# An antibody Fv against a Selenomonas RHS repeat protein

The surface this antibody covers is a set of β-strands and their connecting loops on an RHS repeat protein from Selenomonas. It mixes charged and polar side chains with exposed hydrophobic ones.

Target sequence: MLLSYRYDELGRKISQTDITGRQVNNRFDKSNQLVDICNEFDQSIVSFARDADGAIQKITHANGMWQDIAYDADKNIVSLTVATPDKILAQNTYRYDGNGQRIEKNELTGHNTTL

Starting Fv, heavy chain (HC) and light chain (LC): VH: QVQLVQSGAEVKKPGSSVKVSCKASGGNFRDYAISWVRQAPGQGLEWMGWIRILYDKTNYAQKFQGRVIITADESSNTAYMELNSLKSEDTAVYYCAKFLYERGYGGLLLRFYGLDIWGQGTMVTVSS VL: DIVLTQTPLSLPVSLGDQASISCRSSQSIVDTFGNTLFHWYLQKPGQSPKLLIYKVSNRFSGVPDRFSGSGSGTDFTLKISRVEAEDLGVYFCSQIGPGLRITFGAGTKLELK

The two are predicted to dock like this:
């Protein structure tokens, strides 16, 4: 067995154990949203920051990579940034028409990646 | 300047329960992990368990499993430790203490180390 | 469970002496990031314990530089280069293992001769 999983009474995956026996644990806030993925020392290896509506605003990885996500009032993604601690790898912005269809994509990586 | 202030001393009869409170001020309570540690008179330190406030997740020392309940109330920034079925051997000073933590890249990743802030302690005496 | 063995249990000193306290762990434990979660505390009479050293050798804020921690694997040492009256009390070693489970040593009482 390459991976094994444990679930709570709500059906949420709460842990994952690999073939070497190392355990990765999912952590949820009181609103049942995933907020951290932790190792066996309860140290975060991936963390999720959310806005008041529960949408993911930021994902941070233990290796220092991070992703920022911004939304408009209709919950469309209007900005996506992917970065390392040292530099921005990608930065995209998007615009939408009144029906929620994407009508513009601007890629900062090819234009302003090293601002 | 994080502070932990505990409830006052208690005298209990064998077989009863005690619930000690630990009110935090300063800092961001939601990010804390709070441990409970006791010290019998003239003895060393004994870890009882902890709570991660953000997840409402507990972990208990094996010795206290089934007798201890650790909870938290975010609205009052207060953690609680309840110890049931008290015996005279449970006479001790009970401390709450916060884990020292560092934030990783982006300010979201938490890594916990030793216990940096301790409450003043609560003496619990169990006698007939 | 991790077992921590402190030596000595009582350490009589004169002020100005160098003091050395040893702690041996039953297990060598290193976290995913290469850190050893091994710590030292001081408890002065009538007070709560206070963090002195975390992660083997890092002095906590406000701790004088006469305190130093060292060690690796299972063997750890706290040294005080020149003991002052305010250093008297009981020193506890501590290690954090998987699950953030905490173990304490039995303590070393640093006291005047």
């Amino acid at each position: 067995m390459l991976l094994s999983y444990r679930y709570d009474e709500l059906g949420r995956k709460i842990s994952q154990t690999d073939i070497t026996g190392r355990q990765v644990n999912n952590r949820f806030d009181k609103s049942n949203q995933l907020v951290d993925i932790c190792n066996e020392f309860d140290q975060s290896i991936v963390s999720f920051a959310r806005d008041a509506d529960g949408a993911i605003q930021k994902i941070t990885h233990a290796n220092g990579m991070w992703q920022d996500i911004a939304y408009d009032a209709d919950k469309n993604i209007v900005s996506l940034t992917v970065a390392t601690p040292d530099k921005i790898l990608a930065q995209n912005t998007y615009r939408y028409d009144g029906n929620g269809q994407r009508i513009e994509k601007n890629e900062l990586t090819g234009h302003n990646t090293t601002l | 300047q994080v502070q932990l202030v505990q409830s006052g001393a208690e005298v209990k009869k064998p077989g009863s329960s005690v619930k000690v409170s630990c009110k935090a001020s300063g800092g961001n309570f939601r990010d804390y992990a709070i441990s409970w540690v006791r010290q019998a008179p003239g003895q060393g330190l004994e870890w009882m368990g902890w709570i991660r406030i953000l997840y409402d997740k507990t972990n208990y020392a094996q010795k206290f499993q089934g007798r201890v309940i650790i909870t938290a109330d975010e609205s009052s920034n207060t953690a609680y430790m309840e110890l049931n079925s008290l015996k005279s051997e449970d006479t001790a000073v009970y401390y709450c203490a916060k884990f020292l933590y560092e934030r990783g890249y982006g300010g979201l990743l938490l890594r916990f180390y030793g216990l940096d802030i301790w409450g003043q302690g609560t003496m619990v005496t169990v006698s007939s | 469970d991790i077992v921590l063995t402190q030596t000595p249990l009582s350490l009589p000193v004169s002020l100005g002496d160098q003091a050395s306290i040893s702690c041996r762990s039953s297990q060598s434990i290193v976290d995913t990031f290469g850190n050893t979660l091994f710590h030292w505390y001081l408890q002065k009479p009538g007070q709560s314990p206070k963090l002195l050293i975390y992660k083997v050798s890092n002095r906590f804020s406000g701790v004088p530089d006469r305190f130093s921690g060292s060690g690796s694997g299972t063997d750890f040492t706290l040294k005080i280069s020149r003991v002052e009256a305010e250093d008297l009390g009981v020193y506890f070693c501590s290690q954090i293992g998987p699950g953030l489970r905490i173990t304490f040593g039995a303590g070393t009482k640093l006291e005047l001769k």

Numbering runs sequentially along each chain, and residues without an HC or LC label belong to the target. Each mutant is built on the best design so far, called the parent. All structures and binding effects here are computed and still await experimental testing.

## 1. HC Tyr55Leu/Leu108Val with LC Val30Phe

HC Tyr55, in CDR-H2, lies against target Arg27, Val35 and Asp36 and hydrogen-bonds to Asp36. HC Leu108, in CDR-H3, rests on Ser47 and Thr60, while LC Val30, in CDR-L1, grazes Phe41.

Versus the parent, this mutant is probably the weaker binder. It cannot be placed reliably on the target. Losing the tyrosine's ring and hydroxyl is a plausible cause, though the other mutations may contribute.

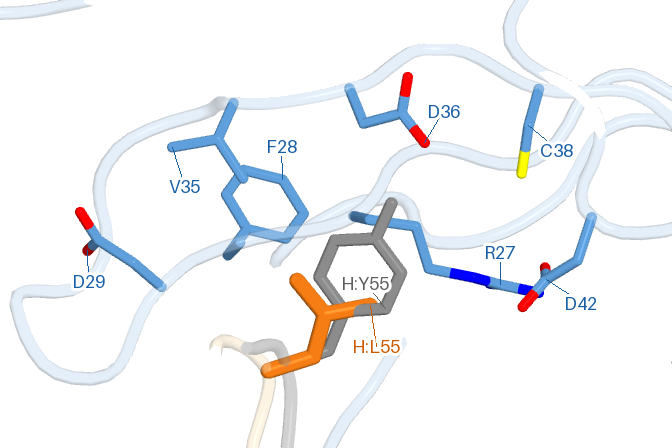
HC Tyr55Leu near target Arg27, Val35 and Asp36, with the old side chain gray, the new one orange and target residues blue. Here and below, any dashes link polar atoms that lie close in one sampled model; only those that persist from model to model count as bonds in the text.

## 2. LC Asp31Tyr/Gly99Leu

LC Asp31, in CDR-L1, contacts target Phe41 and hydrogen-bonds to Gln43. LC Gly99, in CDR-L3, makes a backbone-to-backbone hydrogen bond with Glu40.

Judged against the parent, the pair is predicted to diminish binding. No dependable bound structure emerges. Glycine permits close approaches and unusual backbone angles, so a side chain here may disrupt the pairing with the target.

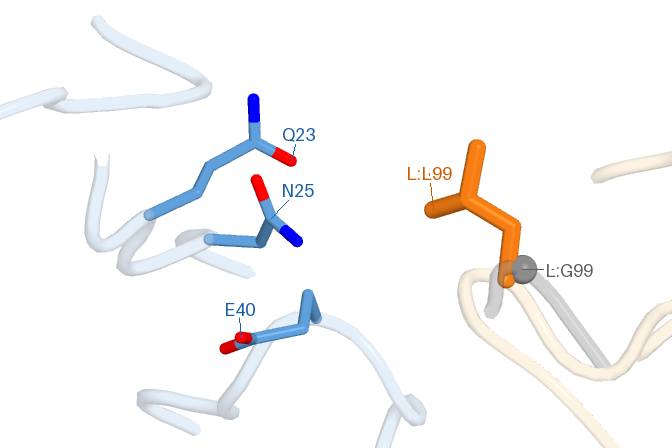
LC Gly99Leu beside target Gln23, Asn25 and Glu40.

## 3. HC Leu54Phe/Tyr55Phe/Leu108Val

HC Leu54, in CDR-H2, only brushes target Asp36, to which HC Tyr55 hydrogen-bonds. HC Leu108 sits on Ser47 and Thr60.

Against the parent, the mutant loses on predicted affinity, and its binding mode is uncertain. Phenylalanine keeps the ring at HC 55 but lacks the hydroxyl. However, HC Leu108Val also appears in mutant 1, so shortening that side chain could equally explain both results.

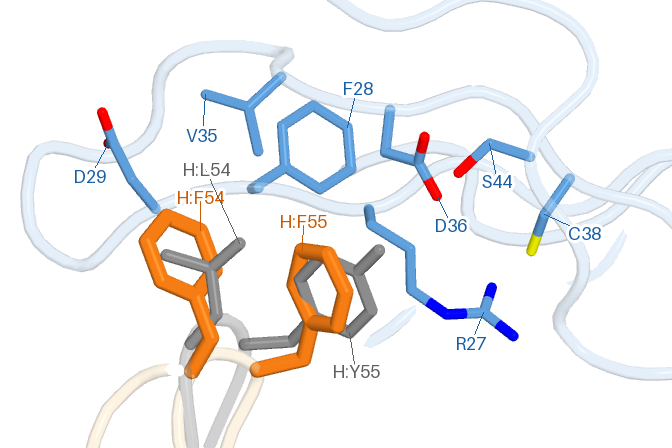
HC Leu54Phe/Tyr55Phe near target Arg27, Val35 and Asp36.

## 4. HC Leu54Asn/Leu110Thr with LC Gly99His

HC Leu54 lightly touches target Asp36, and HC Leu110, in CDR-H3, skims Asp42, Gln43 and Ser44. LC Gly99 pairs with the Glu40 backbone.

This mutant probably binds more weakly than the parent. The model finds no convincing placement for it. Because the two leucines make little contact, suspicion falls on replacing the glycine.

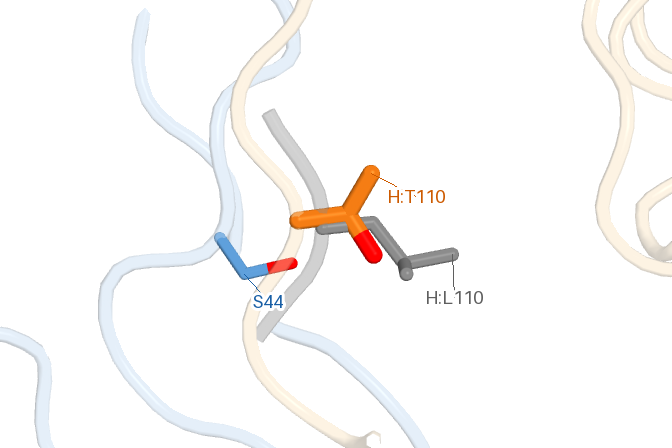
HC Leu110Thr beside target Ser44.

## 5. HC Ile53Pro/Tyr105Arg

HC Ile53, in CDR-H2, has no lasting target contact. HC Tyr105, in CDR-H3, lies over target Asn63, Gly64 and Pro85.

Judged against the parent, the pair confers improved binding in the model, and it becomes the new parent. HC Arg105 now lies against Trp66, and HC Pro53 grazes Lys30. HC Leu109 gains contact with His61 and a backbone hydrogen bond to Ser47. Arginine's flat, cationic tip suits an indole ring, which may help seat CDR-H3, while proline may stiffen CDR-H2.

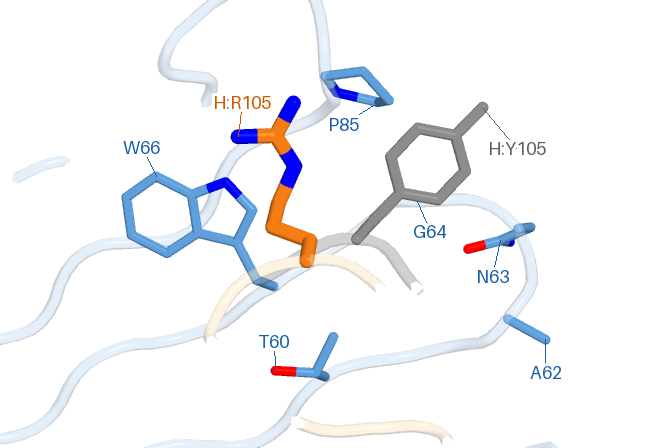
HC Tyr105Arg among target Asn63, Gly64, Trp66 and Pro85.

## 6. HC Leu110Tyr with LC Gly97Ser

HC Leu110 has only glancing contact with target Asp42, Gln43 and Ser44. LC Gly97, in CDR-L3, just reaches Phe41.

Against the parent, the mutant loses on computed affinity. Yet HC Tyr110 forms backbone hydrogen bonds with Ser44, LC Leu37 gains contact with Phe41, and LC Ser97 still grazes that ring. These contacts do not explain the loss.

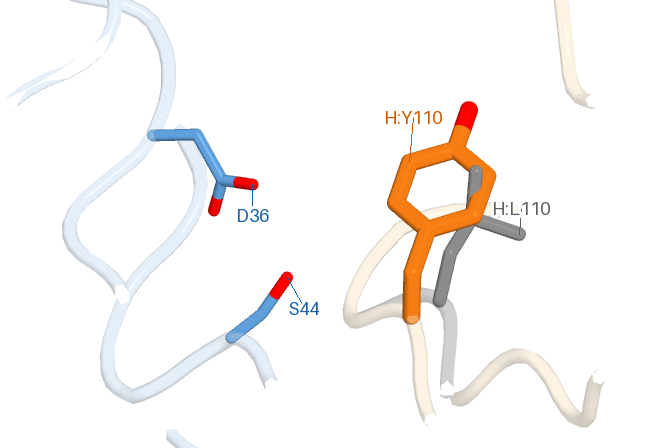
HC Leu110Tyr near target Asp36 and Ser44.

## 7. HC Tyr55Glu with LC Leu100Ile

HC Tyr55 covers target Arg27, Val35 and Asp36. LC Leu100, in CDR-L3, skirts Glu40, Phe41 and Asp42.

Versus the parent, this mutant is probably a much weaker binder. No trustworthy complex is obtained. Glutamate might pair with Arg27, but it gives up the aromatic surface and brings negative charge toward Asp36, a likely greater disturbance than exchanging leucine for its isomer.

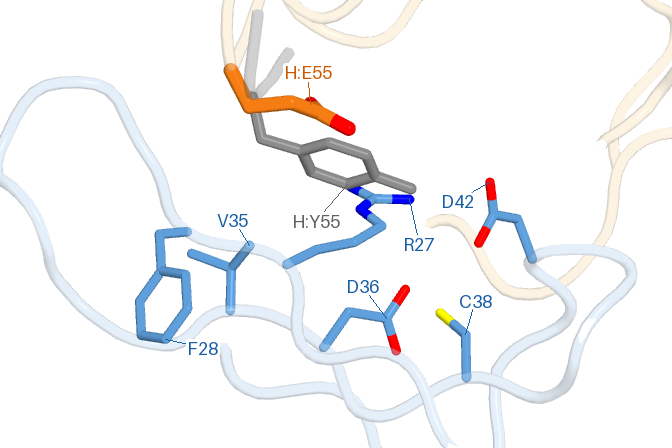
HC Tyr55Glu near target Arg27, Val35 and Asp36.

## 8. LC Ile29Phe/Phe33Leu/Gly99Glu

In CDR-L1, LC Ile29 leans on target Phe41, and LC Phe33 on Gln43 and Ala62. LC Gly99 bonds to the Glu40 backbone.

Judged against the parent, these mutations are expected to diminish binding sharply. The Fv's position is unresolved. Two hydrophobic contacts change shape while an acid replaces the glycine beside Glu40, and any of these could be responsible.

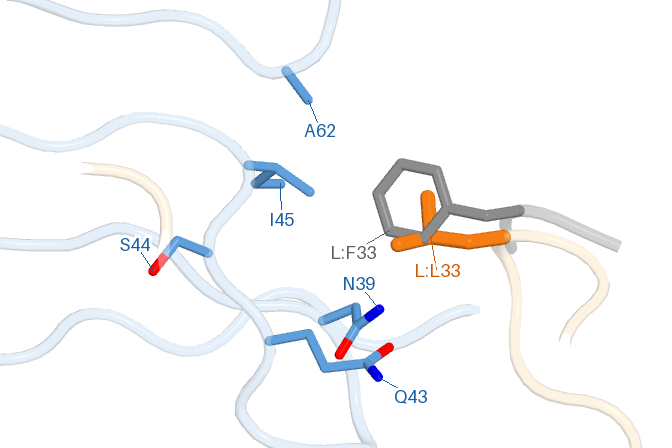
LC Phe33Leu near target Gln43, Ile45 and Ala62.

## 9. HC Tyr55Met/Gly106Glu with LC Ile29Arg

HC Tyr55 rests on target Arg27, Val35 and Asp36. HC Gly106, in CDR-H3, brushes Lys58, and LC Ile29 contacts Phe41.

Against the parent, the mutant loses heavily on predicted affinity. It has no reliable bound arrangement, so a salt bridge from HC Glu106 to Lys58 cannot be assumed. Flexible methionine may be a poor substitute for tyrosine's flat ring, and arginine for compact isoleucine.

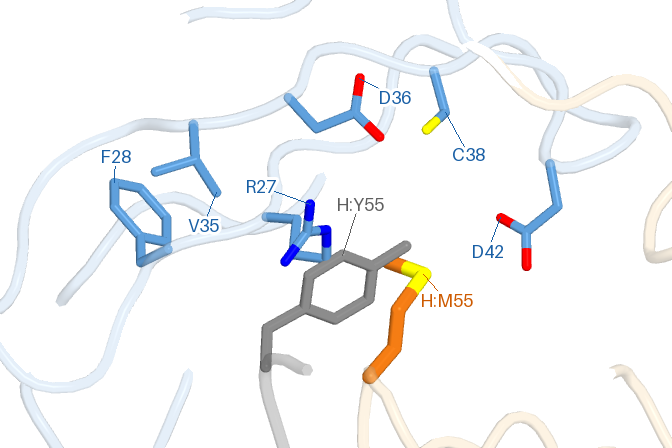
HC Tyr55Met near target Arg27, Val35 and Asp36.

## 10. HC Asp31Asn/Gly106Phe with LC Asp31Glu

HC Asp31, in CDR-H1, makes no steady target contact, and HC Gly106 grazes target Lys58. LC Asp31 touches Phe41 and hydrogen-bonds to Gln43.

Versus the parent, this mutant is probably the stronger binder, and all three mutations are carried forward. HC Phe106 settles against Lys58 and Trp66, while neither residue 31 holds a contact. HC Arg111 gains a hydrogen bond to the Ser44 backbone, and the HC Phe112 backbone gains one to Gln43. LC Val30 replaces LC Ile29 against Phe41.

The new ring is the likeliest contributor, since it can cover both lysine's aliphatic stem and the indole, but its effect is not isolated.

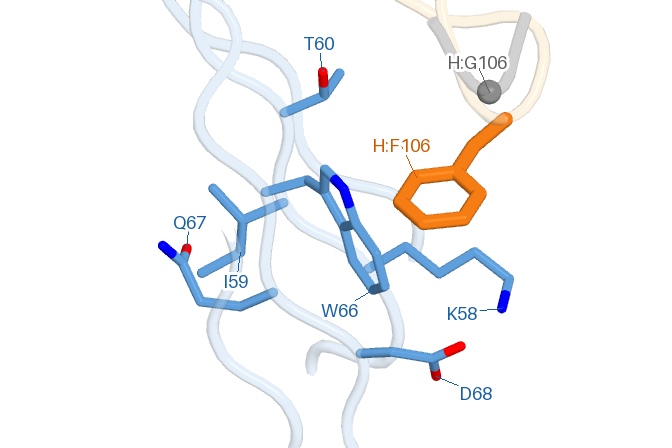
HC Gly106Phe near target Lys58, Thr60 and Trp66.

## 11. HC Asp56Asn/Leu109Phe

HC Asp56, in CDR-H2, lightly contacts target Lys30. HC Leu109, in CDR-H3, nestles among Ser44, Ile45, Val46, Thr60, His61 and Ala62, with a backbone hydrogen bond to Ser47.

Judged against the parent, the pair confers greatly diminished binding in the model. HC Phe109 keeps most contacts but loses Val46. HC Asn56 leaves Lys30, and HC Tyr55 slips off Val35. These modest shifts only partly explain the drop: the hollow may fit leucine better, and the lost charge may matter beside Lys30.

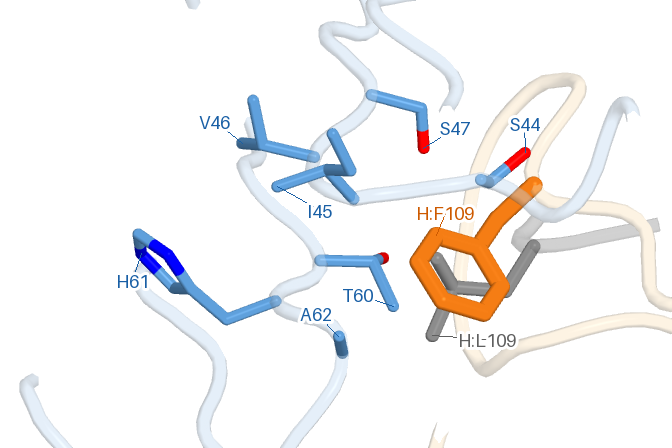
HC Leu109Phe among target Ser44, Ile45, Val46, Thr60 and His61.

## 12. HC Arg111Thr with LC Gly97Asp

HC Arg111, in CDR-H3, lies along target Gln43 and hydrogen-bonds to the Ser44 backbone. LC Gly97 skims Phe41.

Against the parent, the mutant loses on modelled affinity. Neither new residue holds a target contact. The salt bridge from HC Arg52 to Asp42 disappears, as do backbone hydrogen bonds from HC Leu109 and HC Phe112. New contacts, HC Arg30 with Asp29, HC Leu54 with Val35 and HC Arg105 with Thr60, apparently fail to compensate. Threonine is probably too short to replace the arginine.

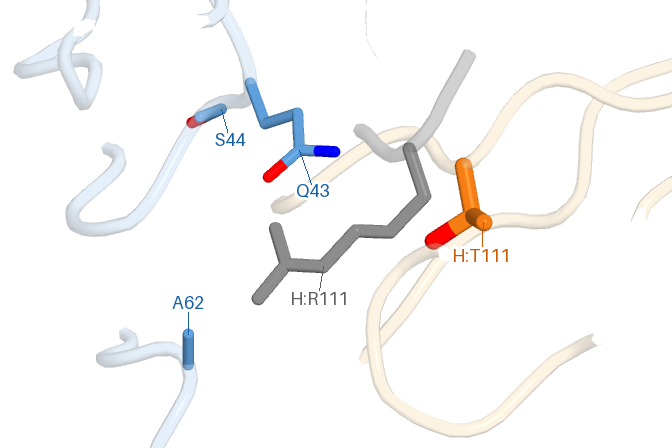
HC Arg111Thr near target Gln43, Ser44 and Ala62.

## 13. HC Arg105Tyr/Leu109Met

HC Arg105 lies against target Trp66. HC Leu109 fills the hollow between the Ser44 and Thr60 segments and bonds to Ser47.

This mutant is probably a far weaker binder than the parent. The restored HC Tyr105 returns to Gly64 and Pro85, abandoning Trp66. HC Met109 loses Thr60 and the Ser47 bond, and HC Leu108 loses Phe48, although LC Leu37 gains Phe41. Together with mutant 5, this suggests that HC Arg105 and HC Leu109 help hold CDR-H3 against the strands.

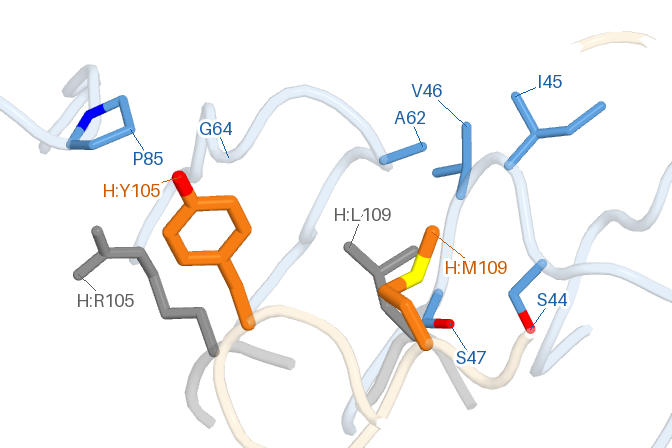
HC Arg105Tyr/Leu109Met near target Val46, Ser47, Gly64 and Pro85.

## 14. LC Phe33Tyr/Gly97Leu/Leu100Thr

LC Phe33 contacts target Gln43, Ile45 and Ala62. LC Gly97 grazes Phe41, and LC Leu100 now rests on Phe41 and Asp42.

Judged against the parent, the trio is predicted to diminish binding. LC Tyr33 retains only Ala62, while LC Leu97 and LC Thr100 make marginal contact. LC Ile29 regains Phe41 as LC Val30 and LC Thr32 leave it. Despite new hydrogen bonds from LC Glu31 to Asn39 and HC Arg105 to Thr60, thinner hydrophobic packing plausibly decides the result.

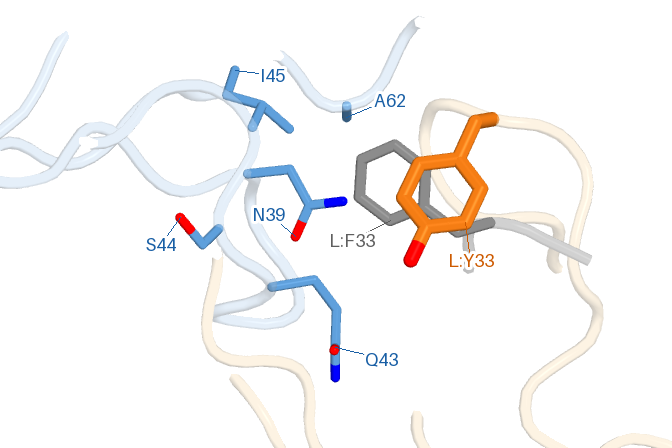
LC Phe33Tyr near target Gln43, Ile45 and Ala62.

## 15. HC Leu54Ile with LC Gly97Trp

HC Leu54 brushes target Phe28, Asp29 and Lys30, and LC Gly97 just reaches Phe41.

Against the parent, the mutant wins on predicted affinity, and both mutations are kept. HC Ile54 sits on Val35, and LC Trp97 spans Phe41 and Gln43. HC Arg30 gains a salt bridge to Asp29, the HC Arg105 backbone bonds to Thr60, and HC Leu109 trades Ala62 for packing against Ser47. The HC Arg52 salt bridge and HC Phe112 hydrogen bond are lost.

A broad indole may cover surface that serine, aspartate and leucine could not, though isoleucine may share the credit.

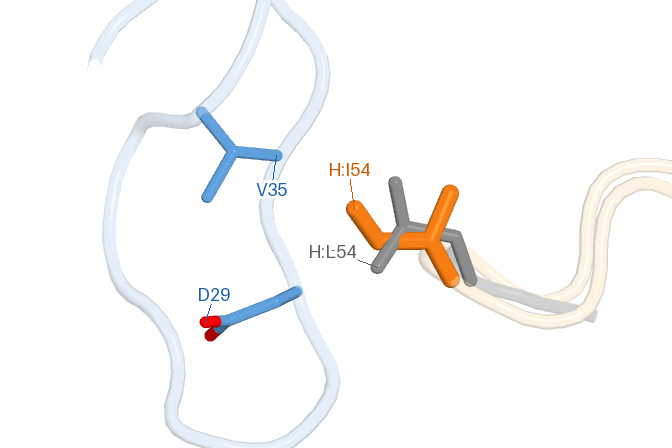
HC Leu54Ile beside target Asp29 and Val35.

## The resulting design

Mutant 15 is the best design overall, carrying HC Asp31Asn/Ile53Pro/Leu54Ile/Tyr105Arg/Gly106Phe and LC Asp31Glu/Gly97Trp. It is predicted to bind far better than the starting Fv, with moderate confidence in the modelled interface.

Final sequence: VH: QVQLVQSGAEVKKPGSSVKVSCKASGGNFRNYAISWVRQAPGQGLEWMGWIRPIYDKTNYAQKFQGRVIITADESSNTAYMELNSLKSEDTAVYYCAKFLYERGRFGLLLRFYGLDIWGQGTMVTVSS VL: DIVLTQTPLSLPVSLGDQASISCRSSQSIVETFGNTLFHWYLQKPGQSPKLLIYKVSNRFSGVPDRFSGSGSGTDFTLKISRVEAEDLGVYFCSQIWPGLRITFGAGTKLELK

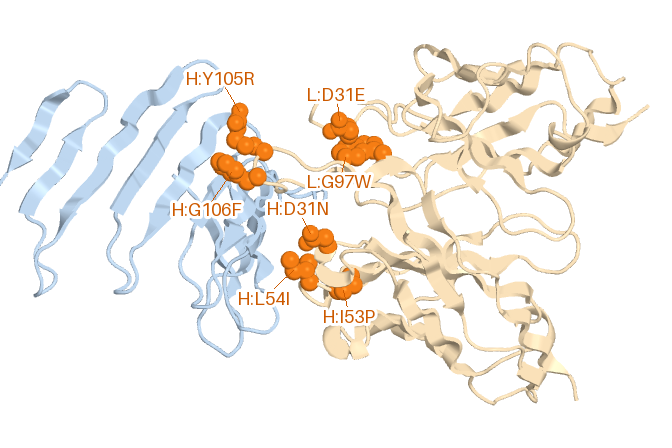
The final complex, with the target pale blue, the binder pale orange and side chains that differ from the start as orange spheres.

## What this target wants

Every mutant combines mutations, so preferences at single positions are inferences. On the central strands, the predictions favor leucines at HC 108 and 109, arginine at HC 105 against target Trp66, and phenylalanine at HC 106 against Lys58 and Trp66. The long HC Arg111 reaches the Ser44 backbone.

Around target Val35, they favor isoleucine at HC 54 and tyrosine at HC 55, which also bonds to Asp36. Complementary charges line this edge, with HC Arg30 facing Asp29, and HC Asp56 and HC Glu74 near Lys30.

On the loop bearing target Phe41 and Gln43, they favor aromatic LC Trp97 and LC Phe33, with LC Glu31 and LC Thr32 hydrogen-bonding to Gln43. Glycine at LC 99 allows backbone pairing, with Phe41 in the final model.

The predictions argue against replacing HC Tyr55, shortening HC Leu108 or HC Arg111, reshaping HC Leu109, or adding a side chain at LC 99. They most often favor mutants that fill lightly used positions with well-fitting hydrophobic groups while keeping these anchors.